# Mutating a minibinder against a Brassica RNase H type-1 domain-containing protein

Target sequence: MGDMERWCPPSTGTVKCNIHVNWGSAALISGGAWIARDHTGNVLFHGRDAFTPSPNRMIAELRGILWVMQSARDLHFHSICIASDHRDTAEALLSPASWPWFRCLLEQIMALCNSFFSVAFEVEKVGANSIVRDIAKSVMRDGRLQSYLALGGPAWLHSRIIREATRQD

Starting binder sequence: MEIRLKFEDFAVIAPPERADQAYEVIARHAARLGGRDAIVEDDEGRRAILEPLPDGSYRVVFVDRDDD

Backbone model:
């Protein structure tokens, strides 16, 4: 049971980007966040933003995926893994032709893949996505709507980041 | 203590020992928006000018507020 919830690092040379958009309803701003870690679990960067309302969760999550890939491109990451705990979003990224209603966003995401040597999309376990979920929730809780990118991880999550990087169960 | 650099609606946050990287990141962001000199400001009101160079990189020019 524990290893089903364990955050697993990427292979050497790949940056793993966990992503979450905390969508509540079509009327609400959504907090979004991503965290980029290397094969040792060391946090390279993280980002946070406030998203304008999306009509449904699938659109919100795909907007988040586009955003983290644009950020990764701008940071010159060579090979990336995008991990989402929203199963339908991850499945849409793996099989875009099966999701024609979302074609506009999926085509933009697939076009961005050309900016990288390699891109992988993964379904993440909710428990293994808890750090990025908490960063996304902090947007509305703290009233901090300013978009930011940070070198390293948030200081208030330092102990949890270390635990995820060193957990062996 | 963190360094917080601001440019318009975007901020870059870094530990003080990584300030050089923070300036590089915010300069790339500014270049995408207009490709001109940008003034960035930290939380203490200290400012720097980001001057684009011909090779696409940036030179950081600090604006002194106090003598050391």

All structures and outcomes here are computed, so each verdict reflects a modelled interface rather than a measurement.

## Mutant 1: K6S

The starting binder has no reliable placement on the target. What happens when K6, in its first strand, becomes serine?

Prediction: The mutant is expected to bind better and becomes the incumbent, the best design so far. S6 just grazes target Q146. With so little contact, the gain may come from removing a long, positive side chain.

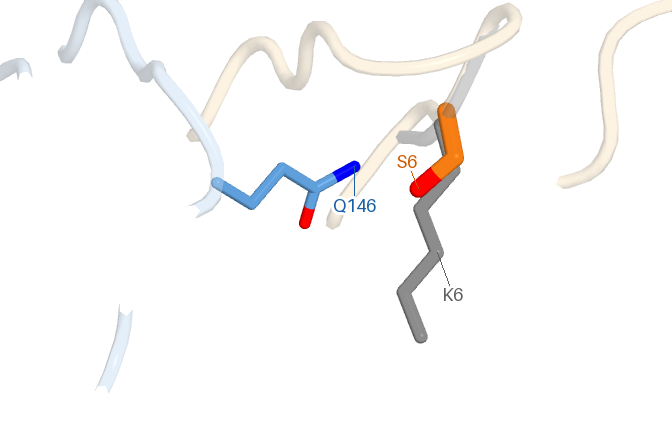
K6S beside target Q146, with the old side chain gray, the new one orange and the target blue. In every panel, a dashed line is a polar contact in that particular model; the text follows the consensus of the predictions, so the two can differ.

## Mutant 2: A14R

Binder A14, in the second strand, rests against target L151. How does arginine fare here?

Prediction: It is expected to hurt, so A14 stays. The binder can no longer be placed with confidence, probably because a large, charged group suits this nonpolar contact poorly.

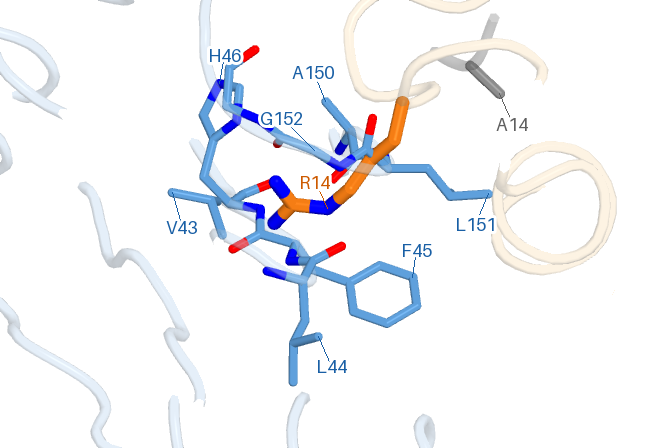
A14R laid onto the earlier pose, with target residues including L44, F45 and L151.

## Mutant 3: R36A

Binder R36 lies in a loop and makes no consistent target contact. Does trimming it to alanine matter?

Prediction: The two designs are about level by the score, and the incumbent stays. A36 is equally uninvolved. Binder R28 loses its packing against target H76, apparently at little cost.

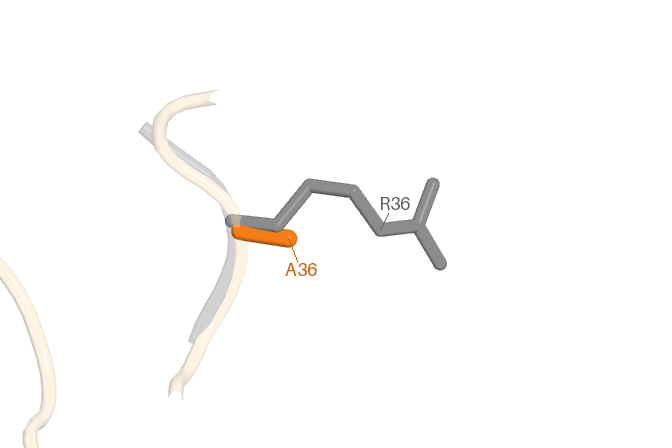
R36A, with no target residue near enough to draw.

## Mutant 4: R18W

Binder loop residue R18 leans on target L151. What does tryptophan do in its place?

Prediction: Modelled binding is weaker, and R18 is retained. The binder adopts a different pose, in which W18 has no lasting target contact. A rigid ring may be unable to lie against the leucine as arginine's flexible chain does.

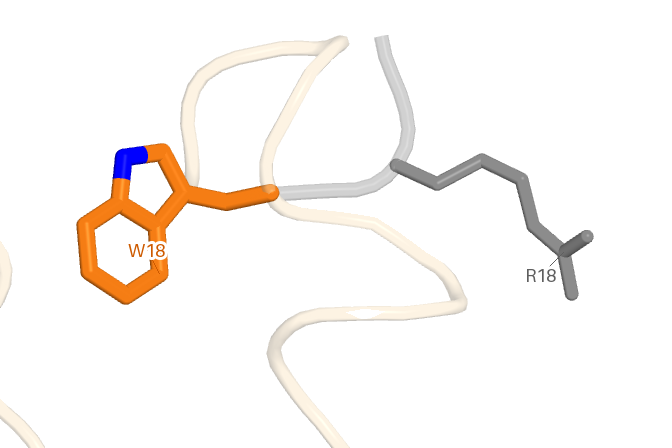
R18W with the old binder laid onto the new pose and no target residue within drawing range.

## Mutant 5: V12L, R18Y and V25Y

In the binder, second-strand V12 brushes target L149 and L151, loop residue R18 meets L151, and first-helix V25 meets L149. What follows from leucine at 12 and tyrosines at 18 and 25?

Prediction: This mutant is expected to bind far worse and is dropped. No reliable pose remains. The bulky replacements may crowd the two target leucines, but no single mutation can be blamed.

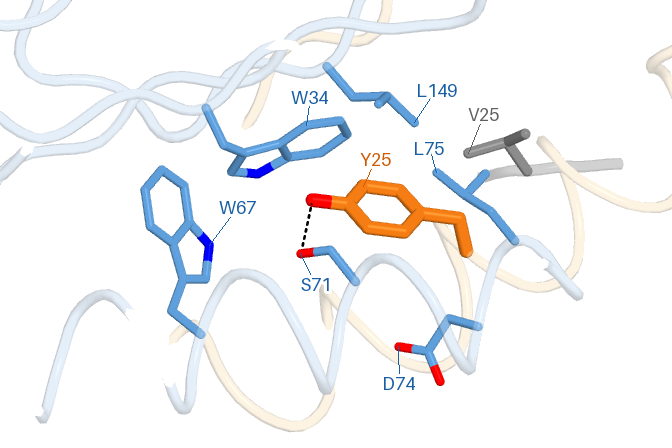
V25Y among target residues including W67, L75 and L149.

## Mutant 6: F10K and I13V

On the binder's second strand, F10 contacts target S147 and L149. Binder I13 sits against target Y148 and A150, and its backbone hydrogen-bonds to those of L149 and L151. How do lysine at 10 and valine at 13 compare?

Prediction: The pair is expected to reduce affinity sharply, and neither is kept. The binder's placement becomes uncertain. Exchanging a ring for a charge while shortening isoleucine plausibly removes packing that supports the paired strands, though the two effects are not separated.

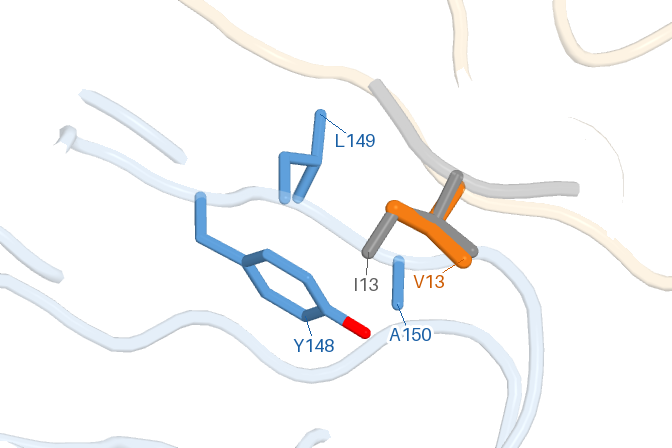
I13V beside target Y148, L149 and A150.

## Mutant 7: D9N and Q21E

Binder loop residue D9 shares a backbone hydrogen bond with target S147, while Q21 in the binder's first helix touches target L151. What if the negative charge moves from position 9 to 21?

Prediction: The mutations are expected to enhance affinity, and both join the incumbent. N9 keeps the backbone bond and adds packing against target Q146, while E21 still touches L151. Binder R28 loses a hydrogen bond to the backbone of target D74. A neutral amide may settle more easily beside Q146, but either mutation could be responsible.

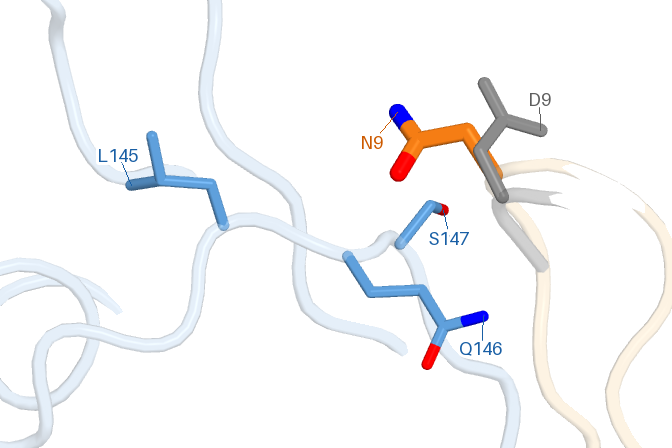
D9N beside target L145, Q146 and S147.

## Mutant 8: R36A

In the updated binder, loop residue R36 still has no regular partner on the target. What does alanine do in this background?

Prediction: Computed binding is again essentially unchanged, and the mutation is not adopted. A36 does not engage the target either, suggesting that this side chain matters little to the interface.

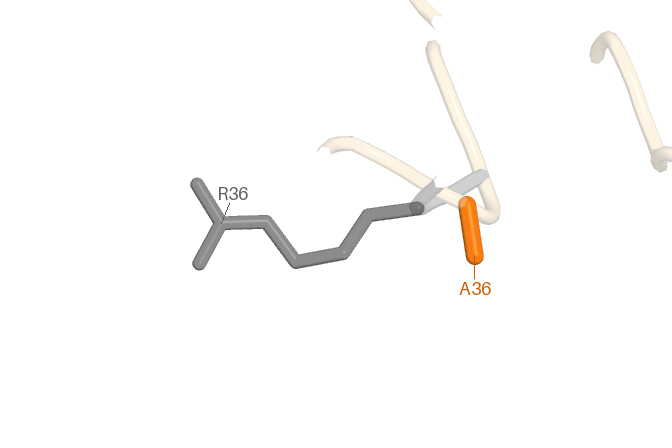
R36A, with no target residue close enough to show.

## Mutant 9: V12K

Binder V12 makes only glancing contact with target L149 and L151. What is the effect of lysine at this strand position?

Prediction: The mutant is inferior by the score, so V12 remains. The pose changes, and K12 finds no stable contact. Even a light contact may need to be nonpolar when its partners are leucines.

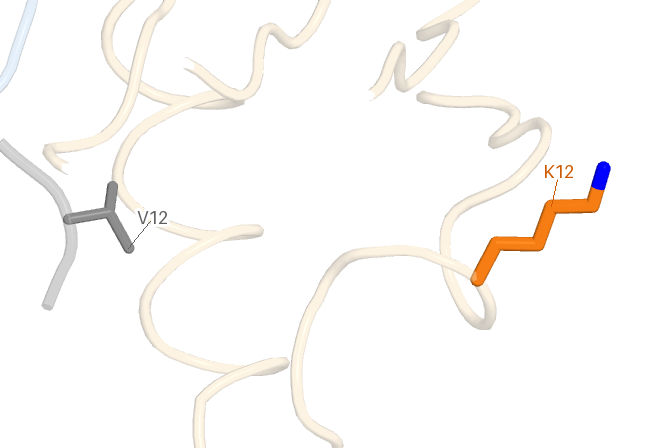
V12K with the old binder laid onto the new pose and no target residue near enough to draw.

## Mutant 10: V25I, A38V and E51R

Binder helix residue V25 now only skims target L75 and L149. A38 and E51, in the binder's third and fourth strands, have no persistent target contacts. How do isoleucine, valine and arginine perform at these respective sites?

Prediction: Tighter binding is predicted, and all three are carried forward. I25 packs against target L149, while V38 and R51 stay out of the interface. Isoleucine's extra carbon may improve the nonpolar fit, although indirect effects of the other mutations cannot be excluded.

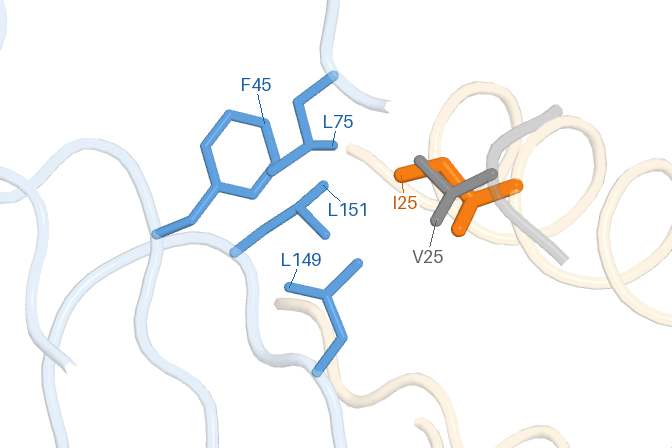
V25I with target F45, L75, L149 and L151.

## Mutant 11: F10L

Binder F10 now lies across target S147, Y148 and L149, and its backbone hydrogen-bonds to Q146. What changes with leucine, which is also nonpolar?

Prediction: The mutation is expected to hurt, and F10 stays. Of those contacts, L10 retains only the packing against S147, suggesting that the broad ring covers this strand better. Binder I25 gains contacts with target F45 and L75, and binder R28 bonds to the backbone of target D74, but these do not compensate.

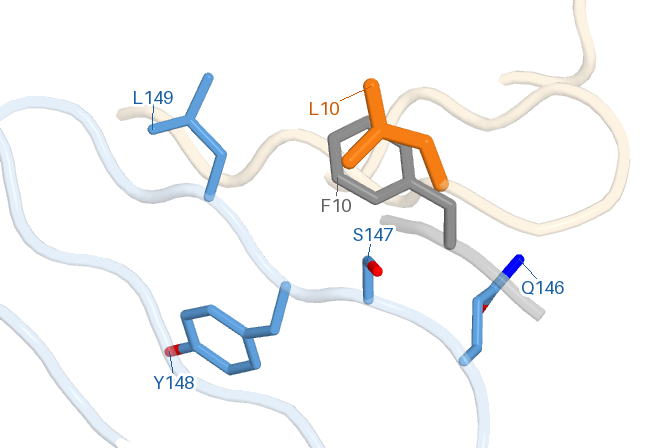
F10L alongside target Q146, S147, Y148 and L149.

## Mutant 12: R4N, A11I and E21Q

Binder R4, in the first strand, hydrogen-bonds to target Q146 near the like charge of target R144. Binder A11 pairs its backbone with target S147 and L149, and binder E21 touches L151. What comes of asparagine at 4, isoleucine at 11 and a return to glutamine at 21?

Prediction: Much weaker binding is predicted, and the incumbent stands. The complex has no dependable arrangement. Asparagine may fall short of Q146, or isoleucine may crowd the paired strands. Glutamine at 21 allowed a defined pose earlier, making it a less likely sole cause.

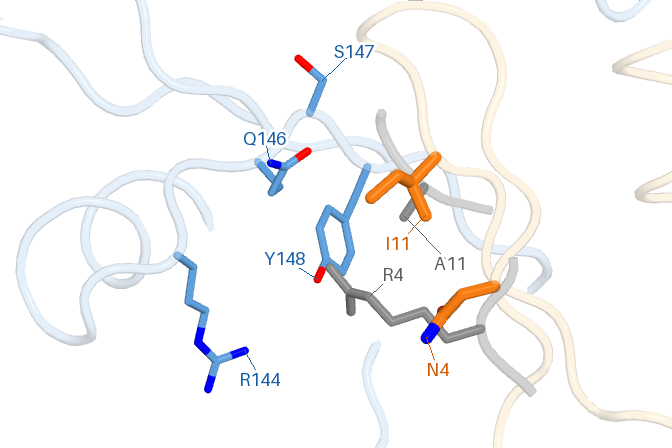
A11I and R4N with target R144, Q146, S147 and Y148.

## Mutant 13: R18F

Binder R18 continues to rest on target L151. How does phenylalanine behave in this loop?

Prediction: It is far inferior by the score and is discarded. No trustworthy pose emerges. Together with R18W, this suggests that a nearby leucine is not enough to make an aromatic ring suitable. Arginine's flexibility or charge may matter.

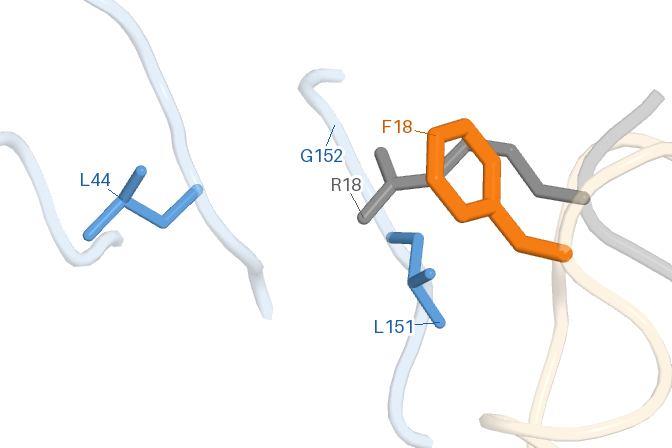
R18F near target L44, L151 and G152.

## Mutant 14: R46N

Binder R46, in the fourth strand, has no sustained contact with the target. Does a shorter, neutral asparagine make a difference?

Prediction: Expected affinity is about the same, so R46 stays. N46 also lacks a target partner, consistent with a position outside the interface.

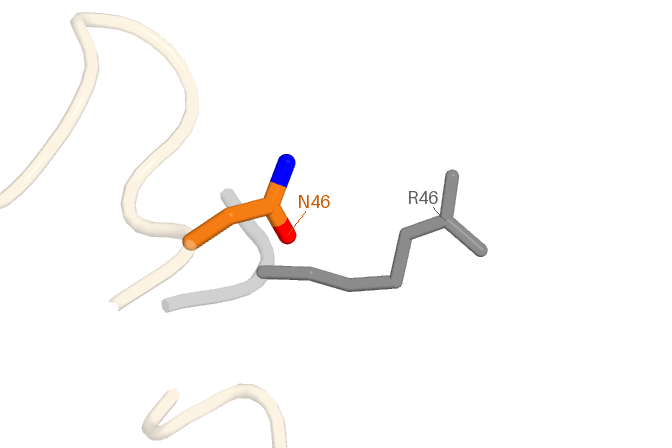
R46N with the old binder laid onto the new pose and no target residue close enough to show.

## Mutant 15: A27R

Binder A27 sits in the first helix without a regular target contact. What does arginine do there?

Prediction: It is expected to help, and this mutant becomes the incumbent. R27 forms no consistent target contact, and binder R32 loses its salt bridge with target D74. The contacts do not explain the gain.

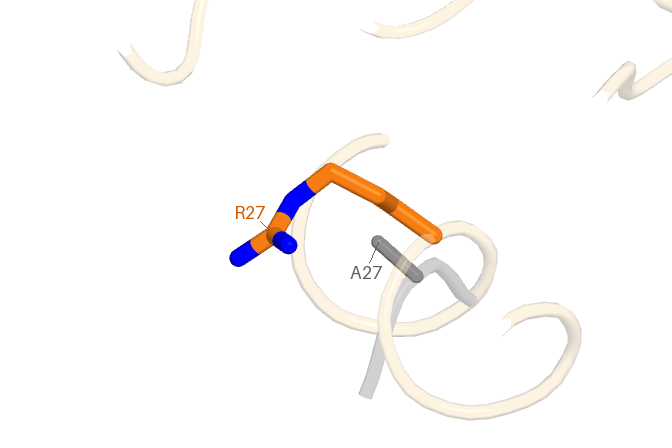
A27R, with no target residue within drawing range.

## Mutant 16: R4Q

Binder R4 still hydrogen-bonds to target Q146 while lying close to positively charged target R144. What happens with neutral glutamine?

Prediction: The mutant is predicted to bind far more weakly, and R4 is kept. Q4 makes no lasting target contact, and the backbone of binder E8 also loses its hydrogen bond to Q146. Arginine's reach probably supports these bonds, outweighing any repulsion from R144.

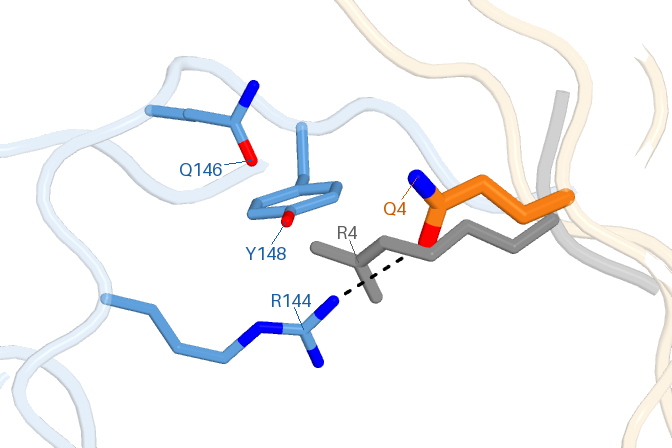
R4Q with target R144, Q146 and Y148.

## The resulting design

The best design overall is mutant 15, which carries K6S, D9N, Q21E, V25I, A27R, A38V and E51R. It is predicted to bind far better than the starting binder, with a confidently modelled interface.

Final binder sequence: MEIRLSFENFAVIAPPERADEAYEIIRRHAARLGGRDVIVEDDEGRRAILRPLPDGSYRVVFVDRDDD

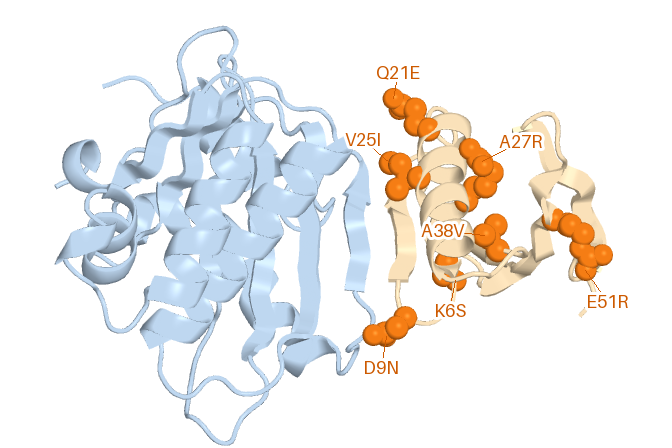
The final complex, with the target pale blue, the binder pale orange and side chains that differ from the start as orange spheres.

## What this target wants from a binder

The predictions favor a binder strand that pairs with the target strand from S147 to L151, through the backbones of binder N9, A11 and I13. Along it, they favor an aromatic ring at binder position 10 and a small side chain at 14, and prefer nonpolar valine to lysine at 12. Binder A11 and I13 are sensible to keep, although they were changed only alongside other residues.

Target L149 and L151 appear to suit aliphatic packing, supplied by binder I25, A14, R18 and E21. Near target Q146, the predictions favor the long hydrogen-bond donor R4 and a small S6 on the binder, with the E8 backbone also bonding there. Support for binder N9, E21 and I25 comes only from combined mutations.

The predictions argue against aromatic rings at binder position 18, long positive side chains at 12 or 14, and shortening R4 or shrinking F10. Tyrosine at 25 is suspect but was not tested alone. Contacts with target D74 and H76 seem dispensable, since designs that lose them are predicted to bind as well or better.